# Side-chain changes in a nanobody against a Roadblock/LAMTOR2 domain

The target was a Roadblock/LAMTOR2 domain-containing protein from Archaeoglobales, possibly just one domain of the full protein. The binder was a nanobody (VHH).

Target sequence: MLSRIYQILSILDDPSLIFIGVFRIDGDPILVRCKDKIILLKIVDWLDGHIKASLDMIVAEELGEIGTKFKDLFVRLVPLSKTLVLVMIANEEMSLYKFEMDISSLRSALS

Starting nanobody: EVQLQASGGGLVQAGGSLRLSCAASRSLLDFKALGWYRQAPGKQRELVASISRGGSTEYPDSVKGRFAISRDNAENTVYLQMNSLKPEDTAVYYCNTETDDGIFFWGQGTQVTVSS

Predicted complex (target, then binder):
């Protein structure tokens, strides 16, 4: 279903999102949309150290997802499956919650 | 559906050469750019070579003159020629592709180890 993930990420060309991507739970990127290559590498490096810990907290606290910050940017981490995490980053927190139907569609495509 | 398969890593002595390959599951011309990145333990992933659809190349100063990216559009394969290798080139090397709408696909890495 990688092609479905690609289609959804291509459609979500929304200027309110600085970064959107699908990562393995070990922090490796699978595919990422980000127009700024310098910010892309900084975010990927930061996530390498944080995705596993965030997923462990989600499981231990029975959370559906987790929100956090990277500097002044709002970060939303949404488990898509046992092995995949959706990561969304924006300047404004409410921008991260505009895509609930698209996220639901992505989860359905992966089940 | 983009699948990237990197290969050609291994153990090599300092001063030696190695060529990495990255086979893509579709035409390289579908992508705005192709790239090689590396990550040493405890360090950030960094660009080591890129080539645009039009053939423009880019290298950081740390590898300029020693590394060369190339592609074979008929074989859908991207190469990284690494010459005059140093121990500090030891890393996992990754290839990726970038689409015109800013989506990056990443391959699994191949380990390069340069012994002194």
């Amino acid at each position: 279903m990688l092609s479905r993930i690609y289609q959804i990420l291509s459609i979500l060309d929304d200027p309110s999102l600085i970064f959107i991507g699908v990562f393995r739970i070990d922090g490796d990127p699978i595919l990422v949309r980000c127009k700024d290559k310098i910010i892309l590498l900084k975010i990927v490096d930061w996530l390498d150290g944080h995705i596993k810990a965030s997923l462990d907290m989600i499981v231990a606290e029975e959370l559906g997802e987790i929100g956090t910050k990277f500097k002044d940017l709002f970060v939303r981490l949404v488990p898509l499956s046992k092995t995949l995490v959706l990561v969304m980053i924006a300047n404004e927190e409410m921008s991260l919650y505009k895509f609930e139907m698209d996220i639901s569609s992505l989860r359905s495509a992966l089940s | 559906e983009v699948q990237l398969q990197a290969s050609g890593g291994g153990l090599v002595q300092a001063g030696g050469s190695l060529r990495l390959s990255c086979a893509a599951s579709r035409s390289l011309l579908d992508f705005k750019a192709l790239g090689w990145y590396r990550q040493a333990p405890g360090k950030q992933r960094e660009l080591v070579a890129s080539i645009s659809r039009g053939g423009s190349t880019e290298y950081p100063d740390s590898v300029k003159g020693r590394f060369a990216i190339s592609r074979d559009n008929a074989e859908n394969t991207v190469y990284l020629q690494m010459n005059s290798l140093k121990p500090e080139d030891t890393a996992v090397y990754y290839c990726n592709t970038e689409t015109d709408d800013g989506i990056f696909f990443w391959g699994q890495g191949t380990q390069v180890t340069v012994s002194s």

Numbering runs sequentially along each chain and follows no antibody scheme. The site on the target comprised a strand (I30 to C34), the loops flanking it, and helical surfaces on either side, with Y6 and S10 on one and K37, L40, L41 and D45 on the other.

In the starting model, the nanobody's G102, F104 and W106 formed backbone hydrogen bonds with target C34, V32 and I30. Among its framework residues, Y37 rested on target L41, Q44 hydrogen-bonded to D45, and R45 formed a salt bridge with D28.

All structures were computed, and each effect reflects how a model judged the interface, not a measurement. Each step was made on, and compared with, the best design so far, called the reference.

## Step 1: E98K

E98K, in CDR3, was predicted to destabilize the complex. The original glutamate formed a salt bridge with target K37, whereas the lysine variant could not be placed on the target with confidence. Putting a positive charge opposite another plausibly turned attraction into repulsion. The starting design remained the reference.

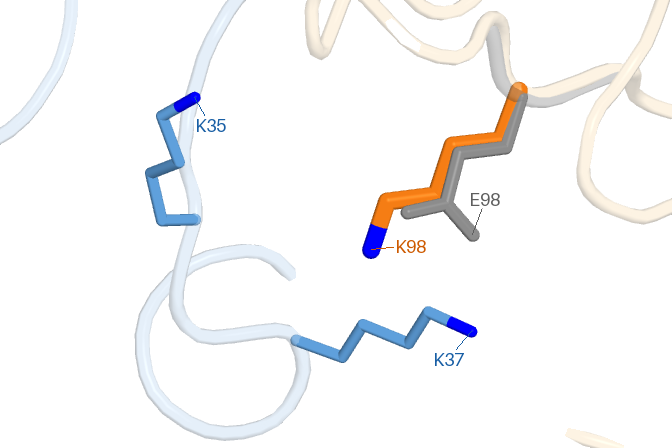
E98K laid onto the earlier pose near target K35 and K37, with the old side chain gray, the new one orange and target residues blue. Only one of the repeated predictions is pictured each time, with dashes for its possible hydrogen bonds; some don't hold up in repeat predictions, and the text doesn't count them.

## Step 2: E98L

E98L came out behind in the prediction, and its binding position was also uncertain. Leucine is neutral, so it would remove the salt bridge to target K37 without adding repulsion. Together, the two variants suggested that the negative charge itself was valuable. E98 stayed.

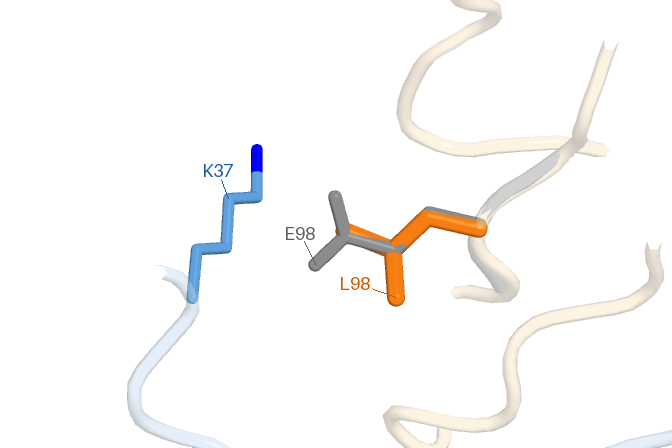
E98L laid onto the earlier pose beside target K37.

## Step 3: F104T

F104T was predicted to stabilize the complex. This CDR3 phenylalanine had leaned on target K37 and L40. Threonine gave up that packing, kept the backbone pairing with target V32, and added a side-chain hydrogen bond to the V32 backbone. A short hydroxyl-bearing residue may suit a spot so close to the polar edge of a strand.

Elsewhere, nanobody Q39 gained a hydrogen bond to target D45 and Q108 settled against R24, while G102 lost its backbone bond to C34. The benefit therefore may not have been purely local. F104T was carried forward.

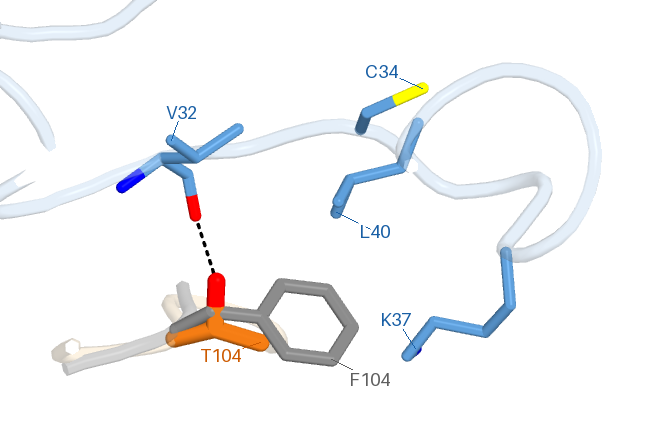
F104T with target V32, C34, K37 and L40.

## Step 4: T99L

T99L left the predicted stability about the same. Threonine and leucine both packed against target Y6 from this CDR3 position, so the extra hydrophobic bulk found no new partner. The nanobody's Q39 and Q108 lost their newly acquired contacts at no evident net cost, hinting that these mattered little. The reference was unchanged.

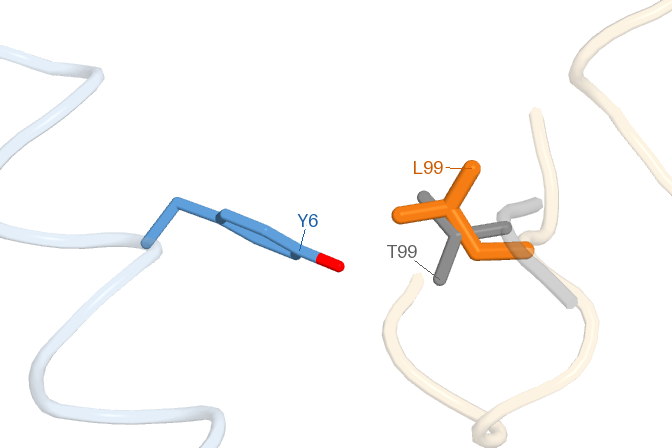
T99L beside target Y6.

## Step 5: T99I

With T99I, the design came out level in the prediction. Isoleucine, branched like threonine but lacking its hydroxyl, maintained the contact with target Y6. Nanobody G102 recovered its backbone bond to target C34, while D101 lost its backbone hydrogen bond to R33 and I103 lost contact with L9. These shifts may have offset one another, and T99 was retained.

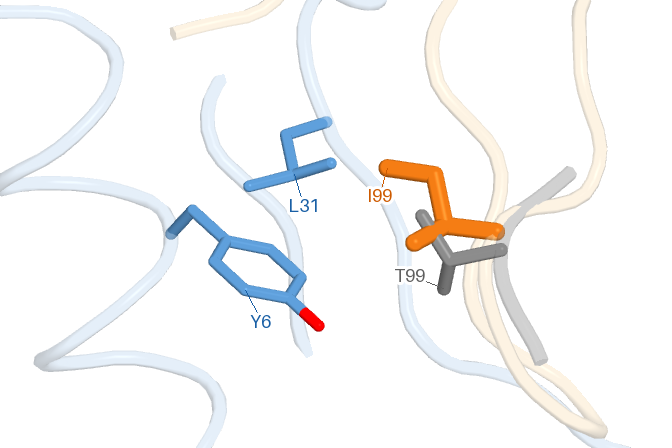
T99I with target Y6 and L31.

## Step 6: T104L

T104L was predicted to destabilize the complex severely. Leucine preserved the backbone pairing with target V32 and packed against L40, but it could not make threonine's side-chain hydrogen bond. Nanobody Q108 also lost its contact with target R24.

Both hydrophobic residues tried here reached L40 and both trailed threonine, suggesting that a small polar group was worth more than that packing. The contacts did not fully account for so large a drop. T104 stayed.

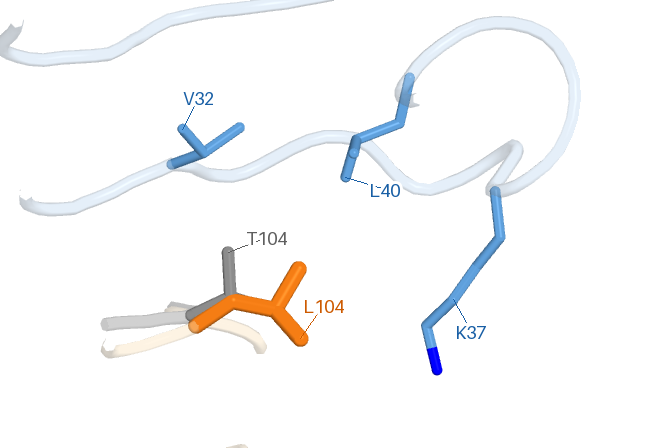
T104L with target V32, K37 and L40.

## Step 7: L29S

L29S, in CDR1, made essentially no difference to the prediction. Neither leucine nor serine had a consistent contact with the target, which probably explains why such a change in size and polarity went unnoticed. Nanobody D101 again lost its backbone hydrogen bond to target R33 without apparent harm. The change was not kept.

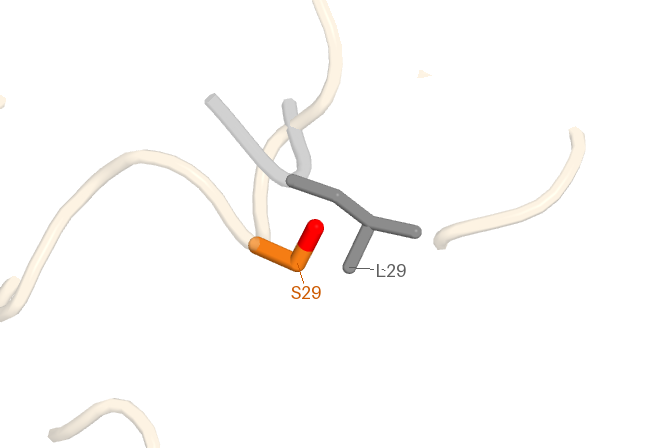
L29S, with no target residue near enough to be drawn.

## Step 8: F105P

F105P came out far behind in the prediction. The CDR3 phenylalanine had packed against target Y6 and L31, and with proline the model found no reliable arrangement of the two proteins. Proline removes the aromatic ring, lacks a backbone NH and bends a strand poorly suited to its fixed geometry, here between two residues that paired with the target backbone. Lost packing and backbone distortion were both plausible causes, and this variant could not separate them. F105 remained.

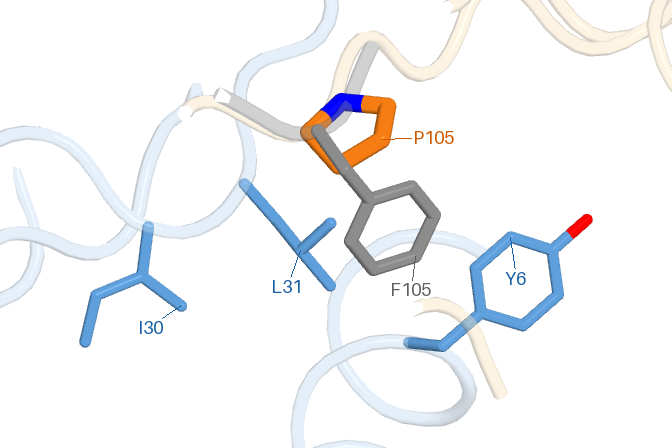
F105P with target Y6, I30 and L31.

## Step 9: I103F

I103F came out ahead in the prediction. This CDR3 residue sat between the target's first helix and the strand, touching Y6, L9, S10, L31 and R33 both before and after the change. With the partners unchanged, the likely explanation was that a broader, flat ring filled the same space more fully. The reference now carried I103F/F104T.

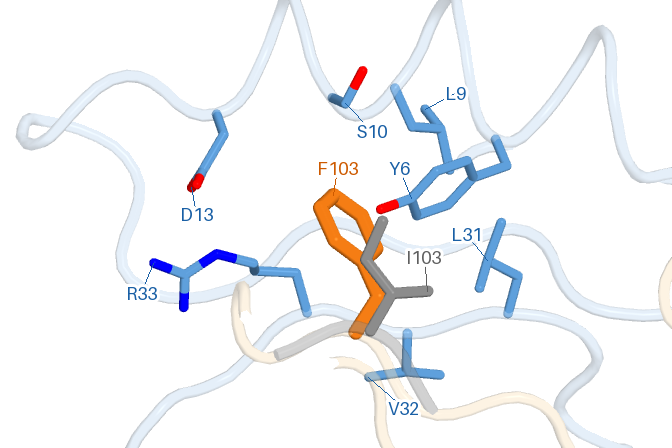
I103F among target Y6, L9, S10, D13, L31, V32 and R33.

## Step 10: D101Y

A large destabilization of the complex was predicted for D101Y. The CDR3 aspartate had hydrogen-bonded to and packed against target Y6, while its backbone hydrogen-bonded to R33. Tyrosine only grazed those two residues. Its ring was probably too bulky to take up the compact position of aspartate, and the change was dropped.

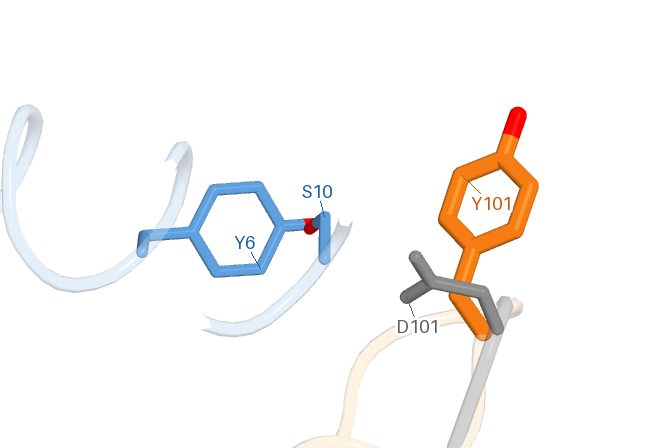
D101Y near target Y6 and S10.

## Step 11: D101Q

D101Q fell behind the reference in the prediction. Glutamine kept both the hydrogen bond to target Y6 and the backbone bond to R33, but no longer packed against Y6. Hydrogen bonding alone was apparently not enough, leaving aspartate's shorter length or its charge as the likely advantage. D101 stayed.

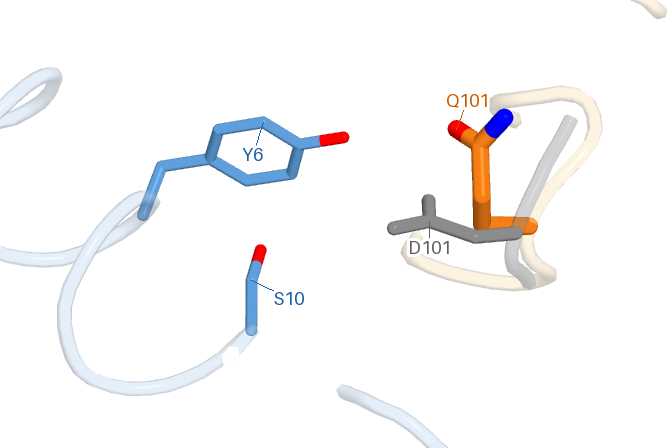
D101Q near target Y6 and S10.

## Step 12: D101E

D101E was predicted to destabilize the complex. Glutamate preserved the charge, yet it lost the contacts with target Y6 and R33 and made a backbone hydrogen bond to K35 instead. All three replacements were longer than aspartate and all lost the close packing on Y6, which pointed to a need for a short side chain. The reference kept D101.

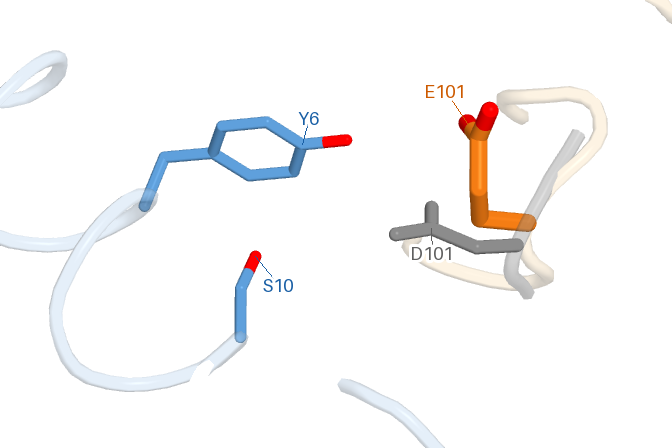
D101E near target Y6 and S10.

## Step 13: T99I

T99I, now made alongside F103, came out behind in the prediction. Position 99 still packed against target Y6, and nanobody F103 even gained a contact with V32, so the contacts did not explain the decline. The same change had been neutral alongside I103. One possibility was that the larger ring left less room for adjustment around Y6. T99 was retained.

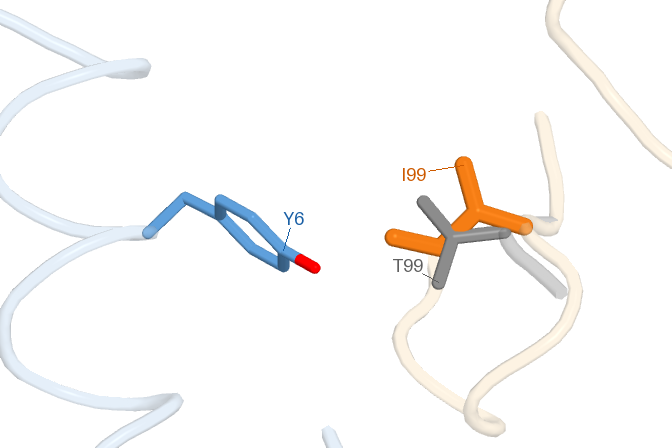
T99I beside target Y6.

## Step 14: G102Y

For G102Y, the prediction was a more stable complex. This CDR3 glycine had only brushed target V32, R33 and C34. Tyrosine restored the backbone hydrogen bond with C34 and packed against K35, whose long aliphatic stem can make a good surface for an aromatic ring.

The C34 bond had also returned in step 5 without a net gain, so the new packing, or a backbone less flexible than glycine's, may have contributed. G102Y joined the reference.

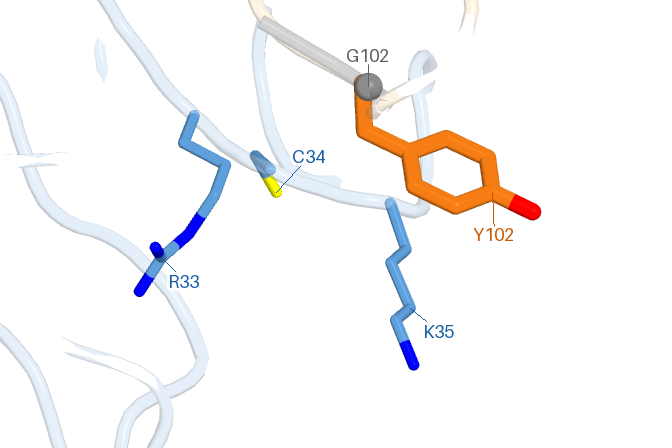
G102Y with target R33, C34 and K35.

## Step 15: R53N

R53N was predicted to neither stabilize nor destabilize the complex appreciably. This CDR2 position made no lasting contact with the target as arginine or asparagine, so the positive charge seemed to have no role at the interface. The reference kept R53.

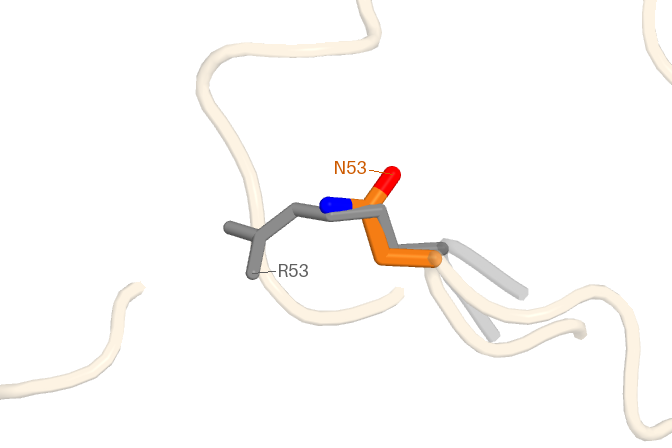
R53N, with no target residue within drawing range.

## Step 16: L28I

L28I came out about even in the prediction. The change only moved the branch point of a hydrophobic CDR1 side chain, and neither version engaged the target consistently. It was not adopted.

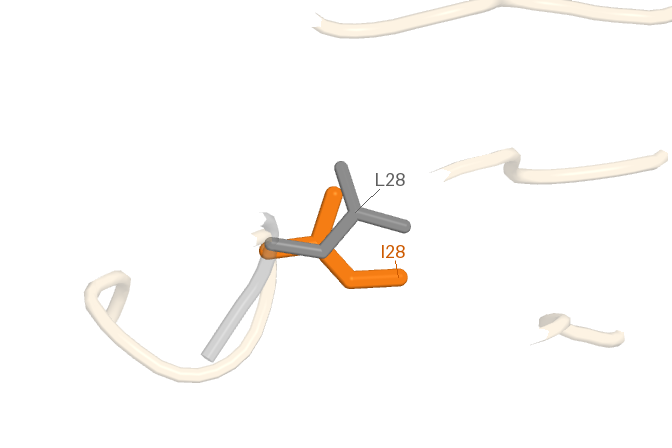
L28I, with no target residue close enough to show.

## The final design

The best design carried G102Y/I103F/F104T, three adjacent changes in CDR3. It came out far ahead of the start in the prediction, with a confidently modelled interface.

Final nanobody: EVQLQASGGGLVQAGGSLRLSCAASRSLLDFKALGWYRQAPGKQRELVASISRGGSTEYPDSVKGRFAISRDNAENTVYLQMNSLKPEDTAVYYCNTETDDYFTFWGQGTQVTVSS

In its model, nanobody Y102, T104 and W106 paired with the backbone of target C34, V32 and I30. The T104 side-chain hydrogen bond seen in step 3 was no longer evident, which left some doubt about why threonine helped. At the periphery, nanobody E1 contacted target M1 and L2, and Q108 rested on R24.

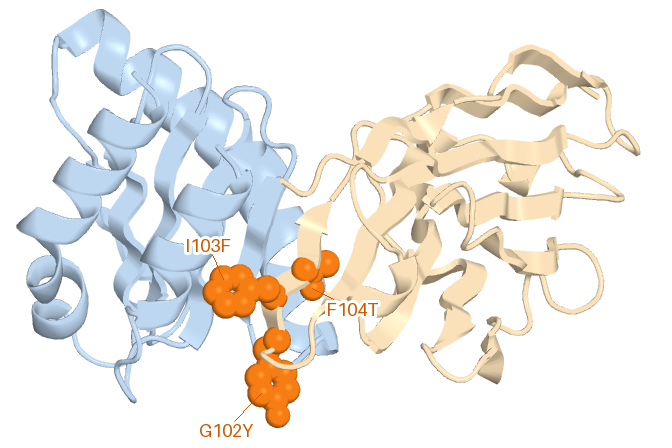
The final complex, with the target pale blue, the nanobody pale orange and the side chains that differ from the start as orange spheres.

## What this target wants from a binder

The predictions favored a CDR3 that ran along the target's I30 to C34 strand and paired with its backbone. On the binder, they favored aromatic rings at 103 and 105 to cover the patch around target Y6 and L31, and a tyrosine at 102 against K35. They also favored a small polar threonine at 104, a short aspartate at 101 beside target Y6, and an acidic residue at 98 opposite K37. Framework Y37, R45 and W106 contacted target L41, D28 and P29 in both the starting and final models, though none was varied.

The changes to avoid, according to the predictions, were removing the negative charge at binder position 98, lengthening 101, placing a bulky hydrophobic residue at 104 and putting proline at 105. Extra hydrophobicity at 99 was neutral at best, and the changes tried in CDR1 and CDR2, away from the target, offered no predicted gain.